Side-chain changes in a nanobody against dihydrodipicolinate reductase

The target is dihydrodipicolinate reductase from Alphaproteobacteria.

Target sequence: MKKFGFKFILFFLIASPIIASETTISERPDFENLVKDKKLERFLISLSVTSDGKIEGSAAGRDVSGDWNWIDGYFCRTLMWGERELKYNCQKVTFDGRRLRFISDRGAGQSASFALR

Starting nanobody, numbered sequentially along the chain: QVQLVESGGGLVQAGGSLRLSCAASGFTSSIPWVAWFRRAPGKEREFVAAIIGYNDKIFYTDSVKGRFTISRDHAKNTVSLQMNSLRPEDTAVYYCATDIAVDVDDYWGQGTRVTVSA

Structure prediction before any mutation:
């Protein structure tokens, strides 16, 4: 006697794809813990943000330097790229588990994101 | 506002050539770099070639060295990618990208499709 098998088509309820969420970093110690002993990196840019209030690194082969402070939940900083001075700005900081994002004008402006390495 | 427009994509047989162009407009300051990236179906975007704005230094990913040439035309404000000896694995959407400031994310074009048939 030959057995007849039923094949059940199993319908999986597929969970929604994971939506990446960003967390606002509003406290200085939380920010410092994220950047401690890390490089902030994107294509041709590598920066260090140190607890003594310095920004150091390079972008496209030129030196980057600056000073930062944490003011009212914002990362407020100066930046030089070679001889080019970027405007002083206070930035909202967010983190998605992989990248830090700095949003100019207290969150209303343009942004840049960096991997932590 | 910065705009990047890629052109020159198409269908080509393996061993053939294509020339991509990236037209740039809306720049108000020196450009740190211009680069080509590509995204193959089902894969993440990868770096292809770059030219540094202040000294014209050129970088290539290993898989395209000797086959691809990046070049810049300052008069036309364009960057080109000459792609020779094309292989099926070069099939991708090719994007040009640029950076205008350390504190601003890179600008990207919409891409141009390149298909290399066996």
């Amino acid at each position: 006697m030959k057995k007849f098998g039923f094949k059940f088509i199993l319908f999986f309820l597929i969970a929604s794809p994971i939506i990446a969420s960003e967390t606002t970093i509003s406290e200085r110690p939380d920010f410092e813990n994220l950047v401690k002993d890390k490089k902030l990196e994107r294509f041709l840019i590598s920066l260090s943000v140190t607890s003594d209030g310095k920004i150091e690194g390079s972008a496209a082969g030129r030196d980057v330097s600056g000073d930062w402070n944490w003011i009212d939940g914002y990362f407020c900083r100066t930046l030089m790229w070679g001889e080019r001075e970027l405007k002083y700005n206070c930035q909202k900081v967010t983190f998605d588990g992989r990248r830090l994002r700095f949003i100019s004008d207290r969150g209303a402006g343009q942004s840049a994101s960096f991997a932590l390495r | 506002q910065v705009q990047l427009v890629e052109s020159g994509g198409g269908l080509v047989q393996a061993g053939g050539s294509l020339r991509l162009s990236c037209a740039a407009s809306g720049f108000t300051s020196s450009i740190p770099w211009v680069a080509w990236f590509r995204r193959a179906p089902g894969k993440e975007r990868e770096f292809v070639a770059a030219i540094i704005g202040y000294n014209d230094k050129i970088f290539y990913t290993d898989s395209v060295k000797g086959r691809f040439t990046i070049s810049r035309d300052h008069a036309k404000n364009t960057v080109s990618l000459q792609m020779n000896s094309l292989r099926p694995e070069d099939t991708a959407v090719y994007y040009c990208a640029t950076d205008i400031a350390v504190d601003v994310d890179d600008y990207w074009g919409q891409g141009t499709r390149v298909t290399v048939s066996a």

Every structure and binding effect described here is computed, and none is measured.

Carrying V102N, the modelled complex appears far less stable than that of the starting design, which serves as the running best. The binder's V102, in CDR3, rests against target W81 and makes a backbone hydrogen bond to target R42. With asparagine there, the nanobody cannot be placed reliably. The two side chains are close in size, so the likely problem is a polar amide where the tryptophan ring favors hydrocarbon.

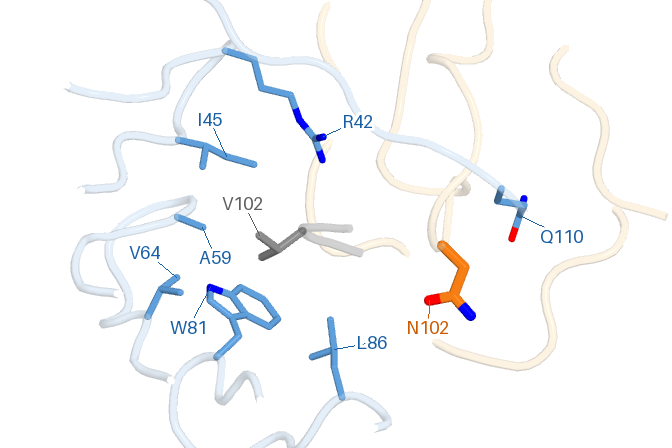
V102N laid onto the earlier pose, with the old side chain gray, the new one orange and target residues, including R42, I45 and W81, blue. The close-ups each come from a single predicted structure, whose polar contacts are dashed; the discussion ignores those that don't recur across predictions.

V104N is likely, relative to the running best, to be highly detrimental to binding. This CDR3 valine also makes a backbone hydrogen bond to target R42, and it lies against target Q110. The variant has no dependable pose. Valine branches at its first side-chain carbon, which favors an extended backbone, and asparagine may hold that geometry less well.

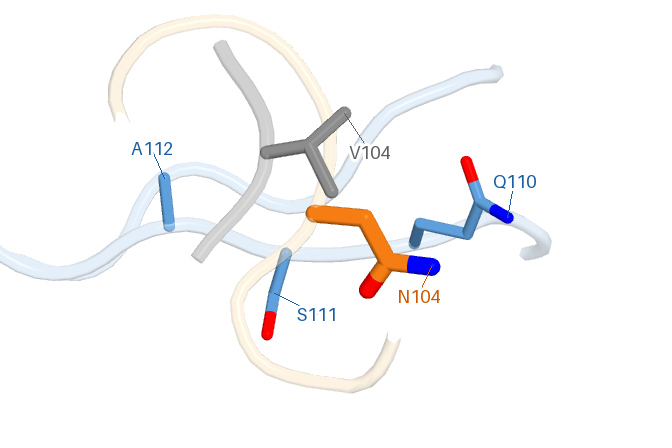
V104N beside target Q110, S111 and A112.

Grafting D103K onto the running best is predicted to loosen its grip on the target greatly. In CDR3, D103 forms a salt bridge with target R77 and touches target L86. Where the lysine would sit is uncertain, but reversing the charge plausibly turns attraction to the arginine into repulsion.

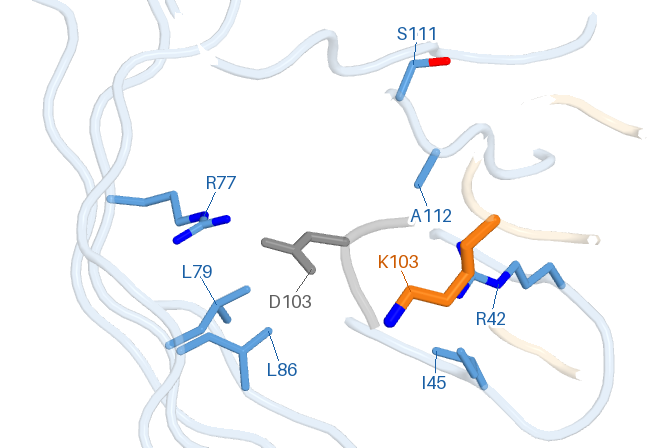
D103K laid onto the earlier pose, near target R77, L79 and L86.

D105I is a probable impairment. The binder's D105, further along CDR3, pairs backbone to backbone with target S111, lies against S111 and A112, and hydrogen bonds to the backbone of S113, all on one target strand. No trustworthy arrangement emerges for isoleucine, whose bulkier, nonpolar side chain may suit this hydrogen-bonded stretch poorly.

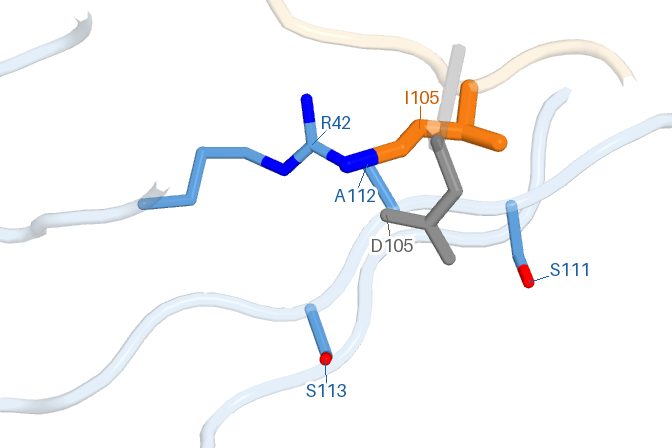
D105I with target R42, S111, A112 and S113.

With V104F, the computed complex appears much less stable than the running best. The valine's contacts with target R42 and Q110 give way to an unresolved binding mode. Phenylalanine keeps the position hydrophobic and still fares badly, as asparagine does, which suggests that valine's compact shape matters.

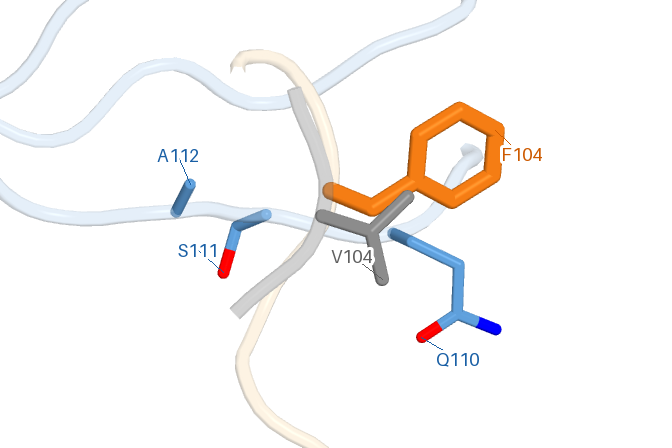
V104F next to target Q110, S111 and A112.

W33G is expected to be detrimental to binding relative to the running best. W33, in CDR1, covers the target loop residues F43 and L44. Glycine removes the whole side chain, and the nanobody's placement becomes doubtful, probably because this hydrophobic patch loses a broad packing partner.

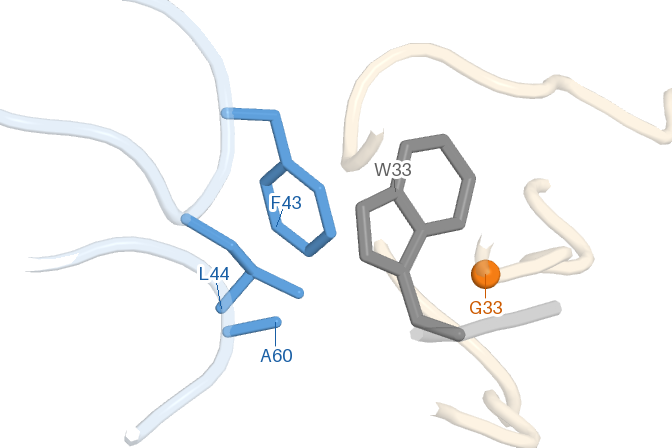
W33G with target F43, L44 and A60.

Putting D103Y into the running best loosens its predicted grip. Tyrosine can form hydrogen bonds, but it lacks the charge behind the aspartate's salt bridge with target R77. Its own contacts cannot be assigned with confidence, though the outcome suggests that a ring does not make up for the lost ion pair.

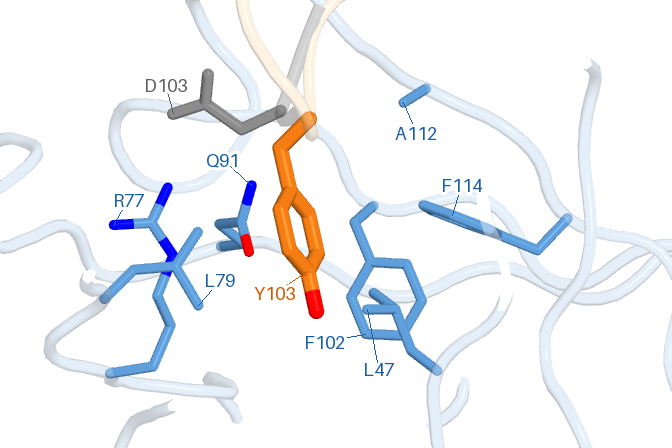
D103Y among target L47, R77, L79 and F114.

For D103L, the prediction is again an impairment. Leucine might seem a good match for target L86, which the aspartate touches, yet no reliable pose results. Both neutral replacements cost less than lysine, an order consistent with target R77 preferring a negative partner and opposing a positive one.

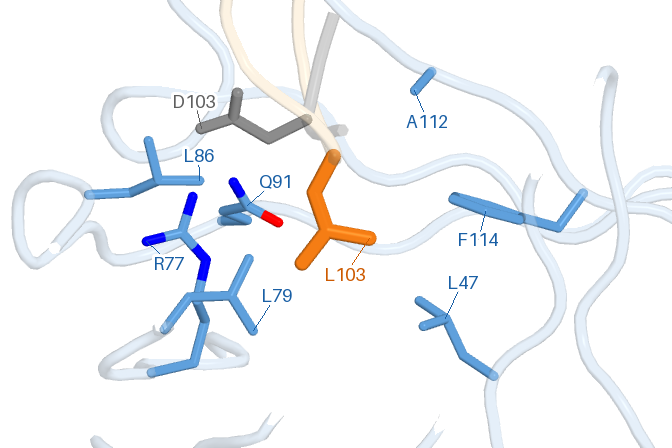
D103L among target R77, L79, L86 and Q91.

Carrying W33Y, the modelled complex appears less stable than the running best. Tyrosine keeps an aromatic ring in CDR1, but whether it preserves the packing against target F43 and L44 is unclear, since the pose is uncertain. A single ring may be too small to span both residues.

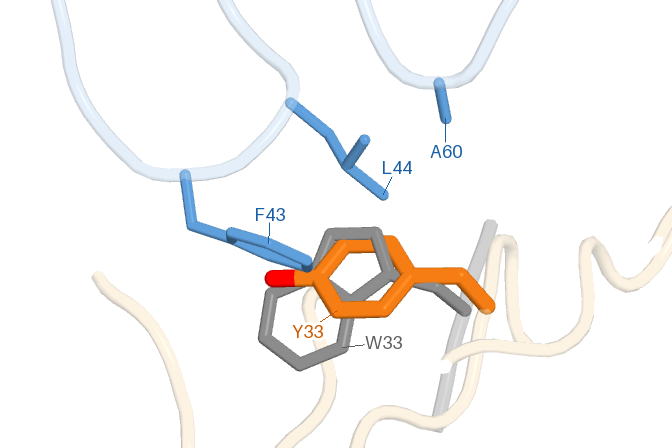
W33Y near target F43, L44 and A60.

W33V is likely to harm binding compared with the running best. Valine is hydrophobic but short, and this design also lacks a well-defined pose. With glycine, tyrosine and valine all behind, the broad indole of tryptophan seems to be what suits target F43 and L44.

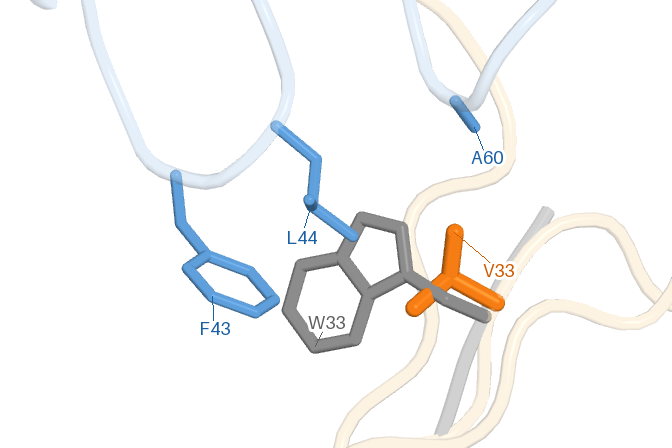
W33V alongside target F43, L44 and A60.

Grafting A101Y onto the running best is expected to weaken its hold on the target. The binder's A101, in CDR3, contributes a backbone hydrogen bond to target R42, while the tyrosine variant cannot be positioned with any assurance. A large side chain here may disturb the way the loop settles on the target.

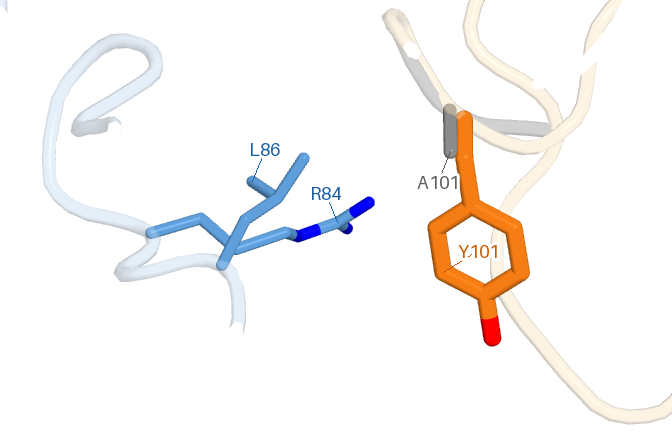
A101Y with target R84 and L86.

D99V is a probable improvement, and it becomes the running best. This CDR3 position trades a salt bridge with target R42 for packing against target F43. Elsewhere, binder I52 gains contact with target A60, and binder P32 loses contact with target W81. In the starting design, the binder's W33, F37, F47 and A50 already gather around target F43, so valine may extend a hydrophobic cluster. A salt bridge is not always worth keeping, because stripping water from a charged group has a cost.

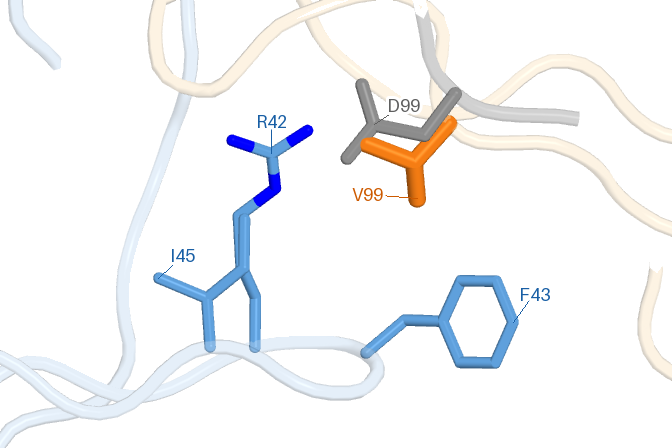
D99V beside target R42, F43 and I45.

With D105I added on top of D99V, the computed complex appears far less stable than the running best. In this background, binder D105 keeps its hydrogen bonds to target S111 and S113 and its contact with target A112, and it also forms a salt bridge with target R101. Isoleucine again leaves the pose unsettled. Having that extra ion pair to lose may explain why the same change now costs more.

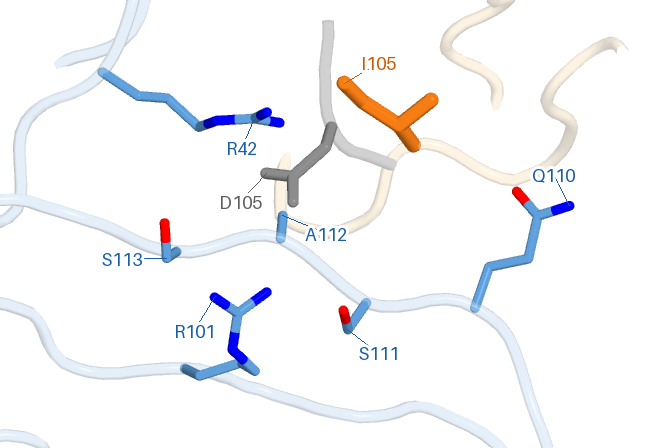
D105I with target R101, S111, A112 and S113.

Y54W is likely, relative to the running best, to be beneficial for binding, and it is carried forward with D99V. The CDR2 tyrosine hydrogen bonds to the backbone of target A60 and lies against target A60 and R62. Tryptophan keeps all of this and also reaches target W81. Binder P32 regains its contact with W81, while binder I52 loses its contact with A60. The larger ring system probably helps by adding packing while still offering a hydrogen bond donor.

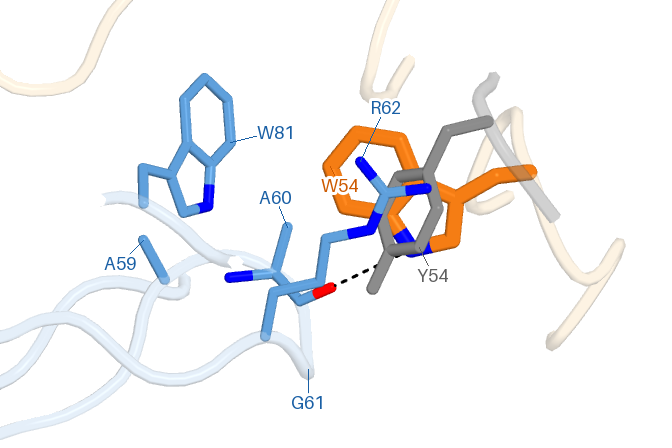
Y54W with target A60, R62 and W81.

Introducing I100M leaves the predicted grip essentially unchanged, so the running best remains D99V+Y54W. In CDR3, I100 makes a backbone hydrogen bond to target R84, whereas methionine only grazes that residue. Neither the bond nor the exact shape of this side chain seems to contribute much.

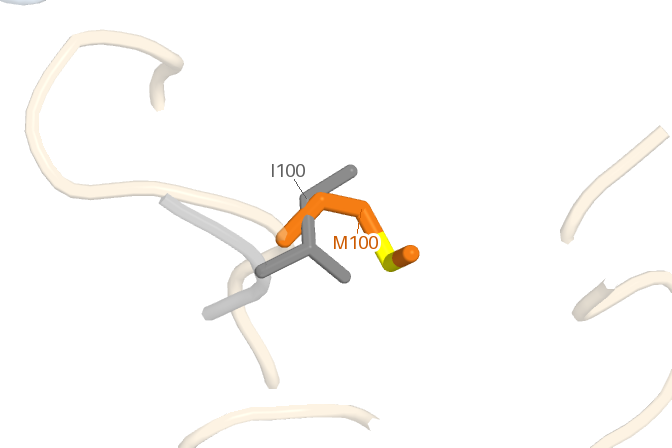
I100M, with no target residue near enough to be drawn.

A101L is a probable impairment, and a large one. In the running best, binder A101 only brushes target R42, W81 and R84. Leucine makes a backbone hydrogen bond to target R42 and packs against target L86, so the contacts do not explain the loss. Together with the tyrosine result, it suggests that this position needs to stay small.

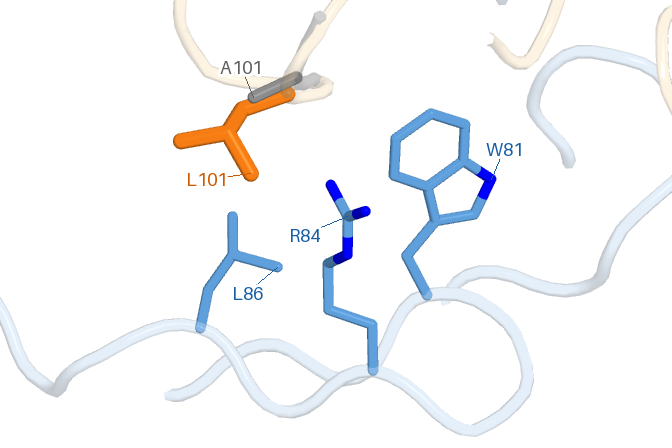
A101L near target W81, R84 and L86.

Carrying V104E, the modelled complex appears less stable than the running best. Glutamate keeps the valine's backbone hydrogen bond to target R42 and its packing against target Q110, but other contacts rearrange. Binder S30, A101 and V102 gain contacts with target R84, L86 and I45, respectively. Meanwhile binder D103 parts from target L86, and binder D105 loses both its salt bridge with target R101 and its contact with target A112. Valine's shape may therefore help to position its neighbors in the loop.

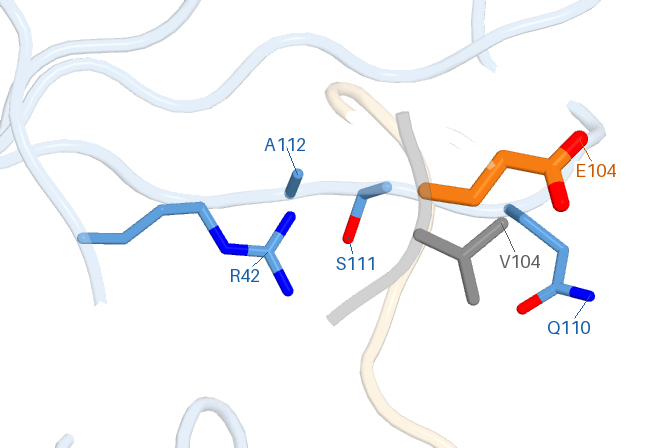
V104E with target R42, Q110, S111 and A112.

P32I is predicted to be highly beneficial for binding, and it joins D99V+Y54W in the running best. Both proline and isoleucine at this CDR1 position lie against target W81, so the visible differences are elsewhere. Binder W33 gains a hydrogen bond to the backbone of target F43, and binder I52 and V99 gain packing against target A60 and R42, respectively. Binder A35 and A50 lose touch with target F43, and binder I100 loses its bond to target R84. Proline's ring constrains the backbone, and replacing it may let the adjacent W33 settle better while isoleucine preserves the hydrophobic contact.

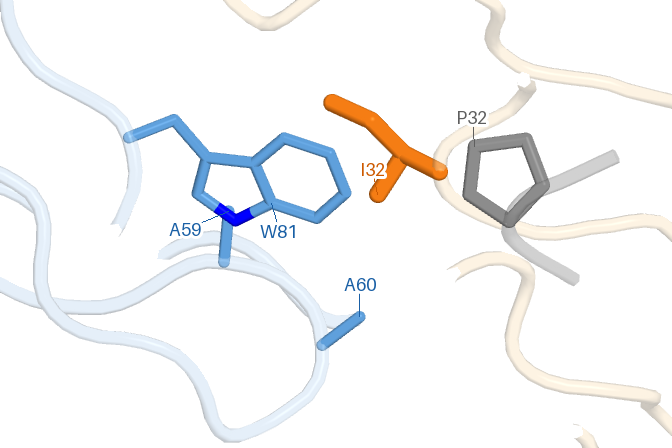
P32I beside target A59, A60 and W81.

Grafting V104L onto the running best is expected to loosen its grip sharply. Leucine keeps the backbone hydrogen bond to target R42, but the pose shifts, and it lies against target L79 and L86 instead of Q110. Binder V102 loses its bond to target R42 and its packing against target L79, pairing instead with the backbone of target K87, and binder V99 also leaves R42. New contacts from binder A50 to target F43 and from binder A101 to target W81 apparently do not compensate. An extra carbon and a different branch point seem enough to unseat CDR3.

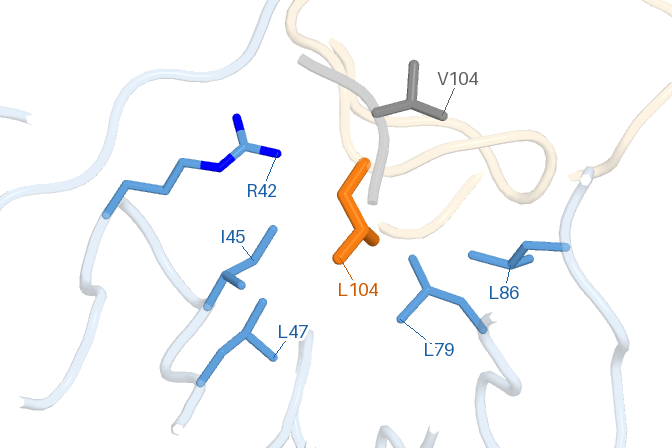
V104L with the old binder laid onto the new pose, near target R42, L79 and L86.

The best design overall is P32I+Y54W+D99V. It is predicted to bind far better than the starting nanobody, and its interface is modelled with confidence.

Its sequence: QVQLVESGGGLVQAGGSLRLSCAASGFTSSIIWVAWFRRAPGKEREFVAAIIGWNDKIFYTDSVKGRFTISRDHAKNTVSLQMNSLRPEDTAVYYCATVIAVDVDDYWGQGTRVTVSA

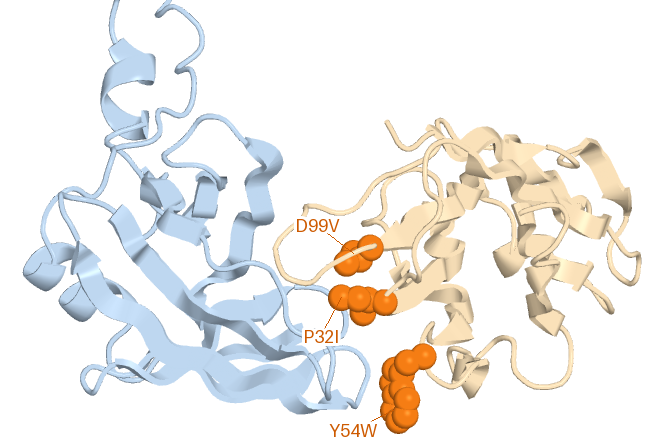
The whole final complex, with the target pale blue, the binder pale orange and the side chains of P32I+Y54W+D99V as orange spheres.

Against this target, the predictions favor hydrophobic packing around its F43 and W81. The binder meets target F43 with the framework residues F37 and F47 and with W33, where tryptophan outperforms every smaller residue tried. It meets target W81 with I32, W54 and V102, preferring isoleucine to proline, tryptophan to tyrosine and valine to asparagine. At binder position 99, valine is favored over aspartate even at the price of a salt bridge.

The predictions also favor a closely fitted CDR3. Binder V102 and V104 make backbone hydrogen bonds to target R42, binder D103 supplies a negative charge for target R77, and binder D105 hydrogen bonds along the target strand from S111 to S113. Binder position 100 accepts methionine without gain. The changes to avoid in the binder are enlarging A101, making V102 polar, removing or especially reversing the charge of D103, making D105 hydrophobic, and exchanging the compact V104 for a polar or larger residue, even one as similar as leucine.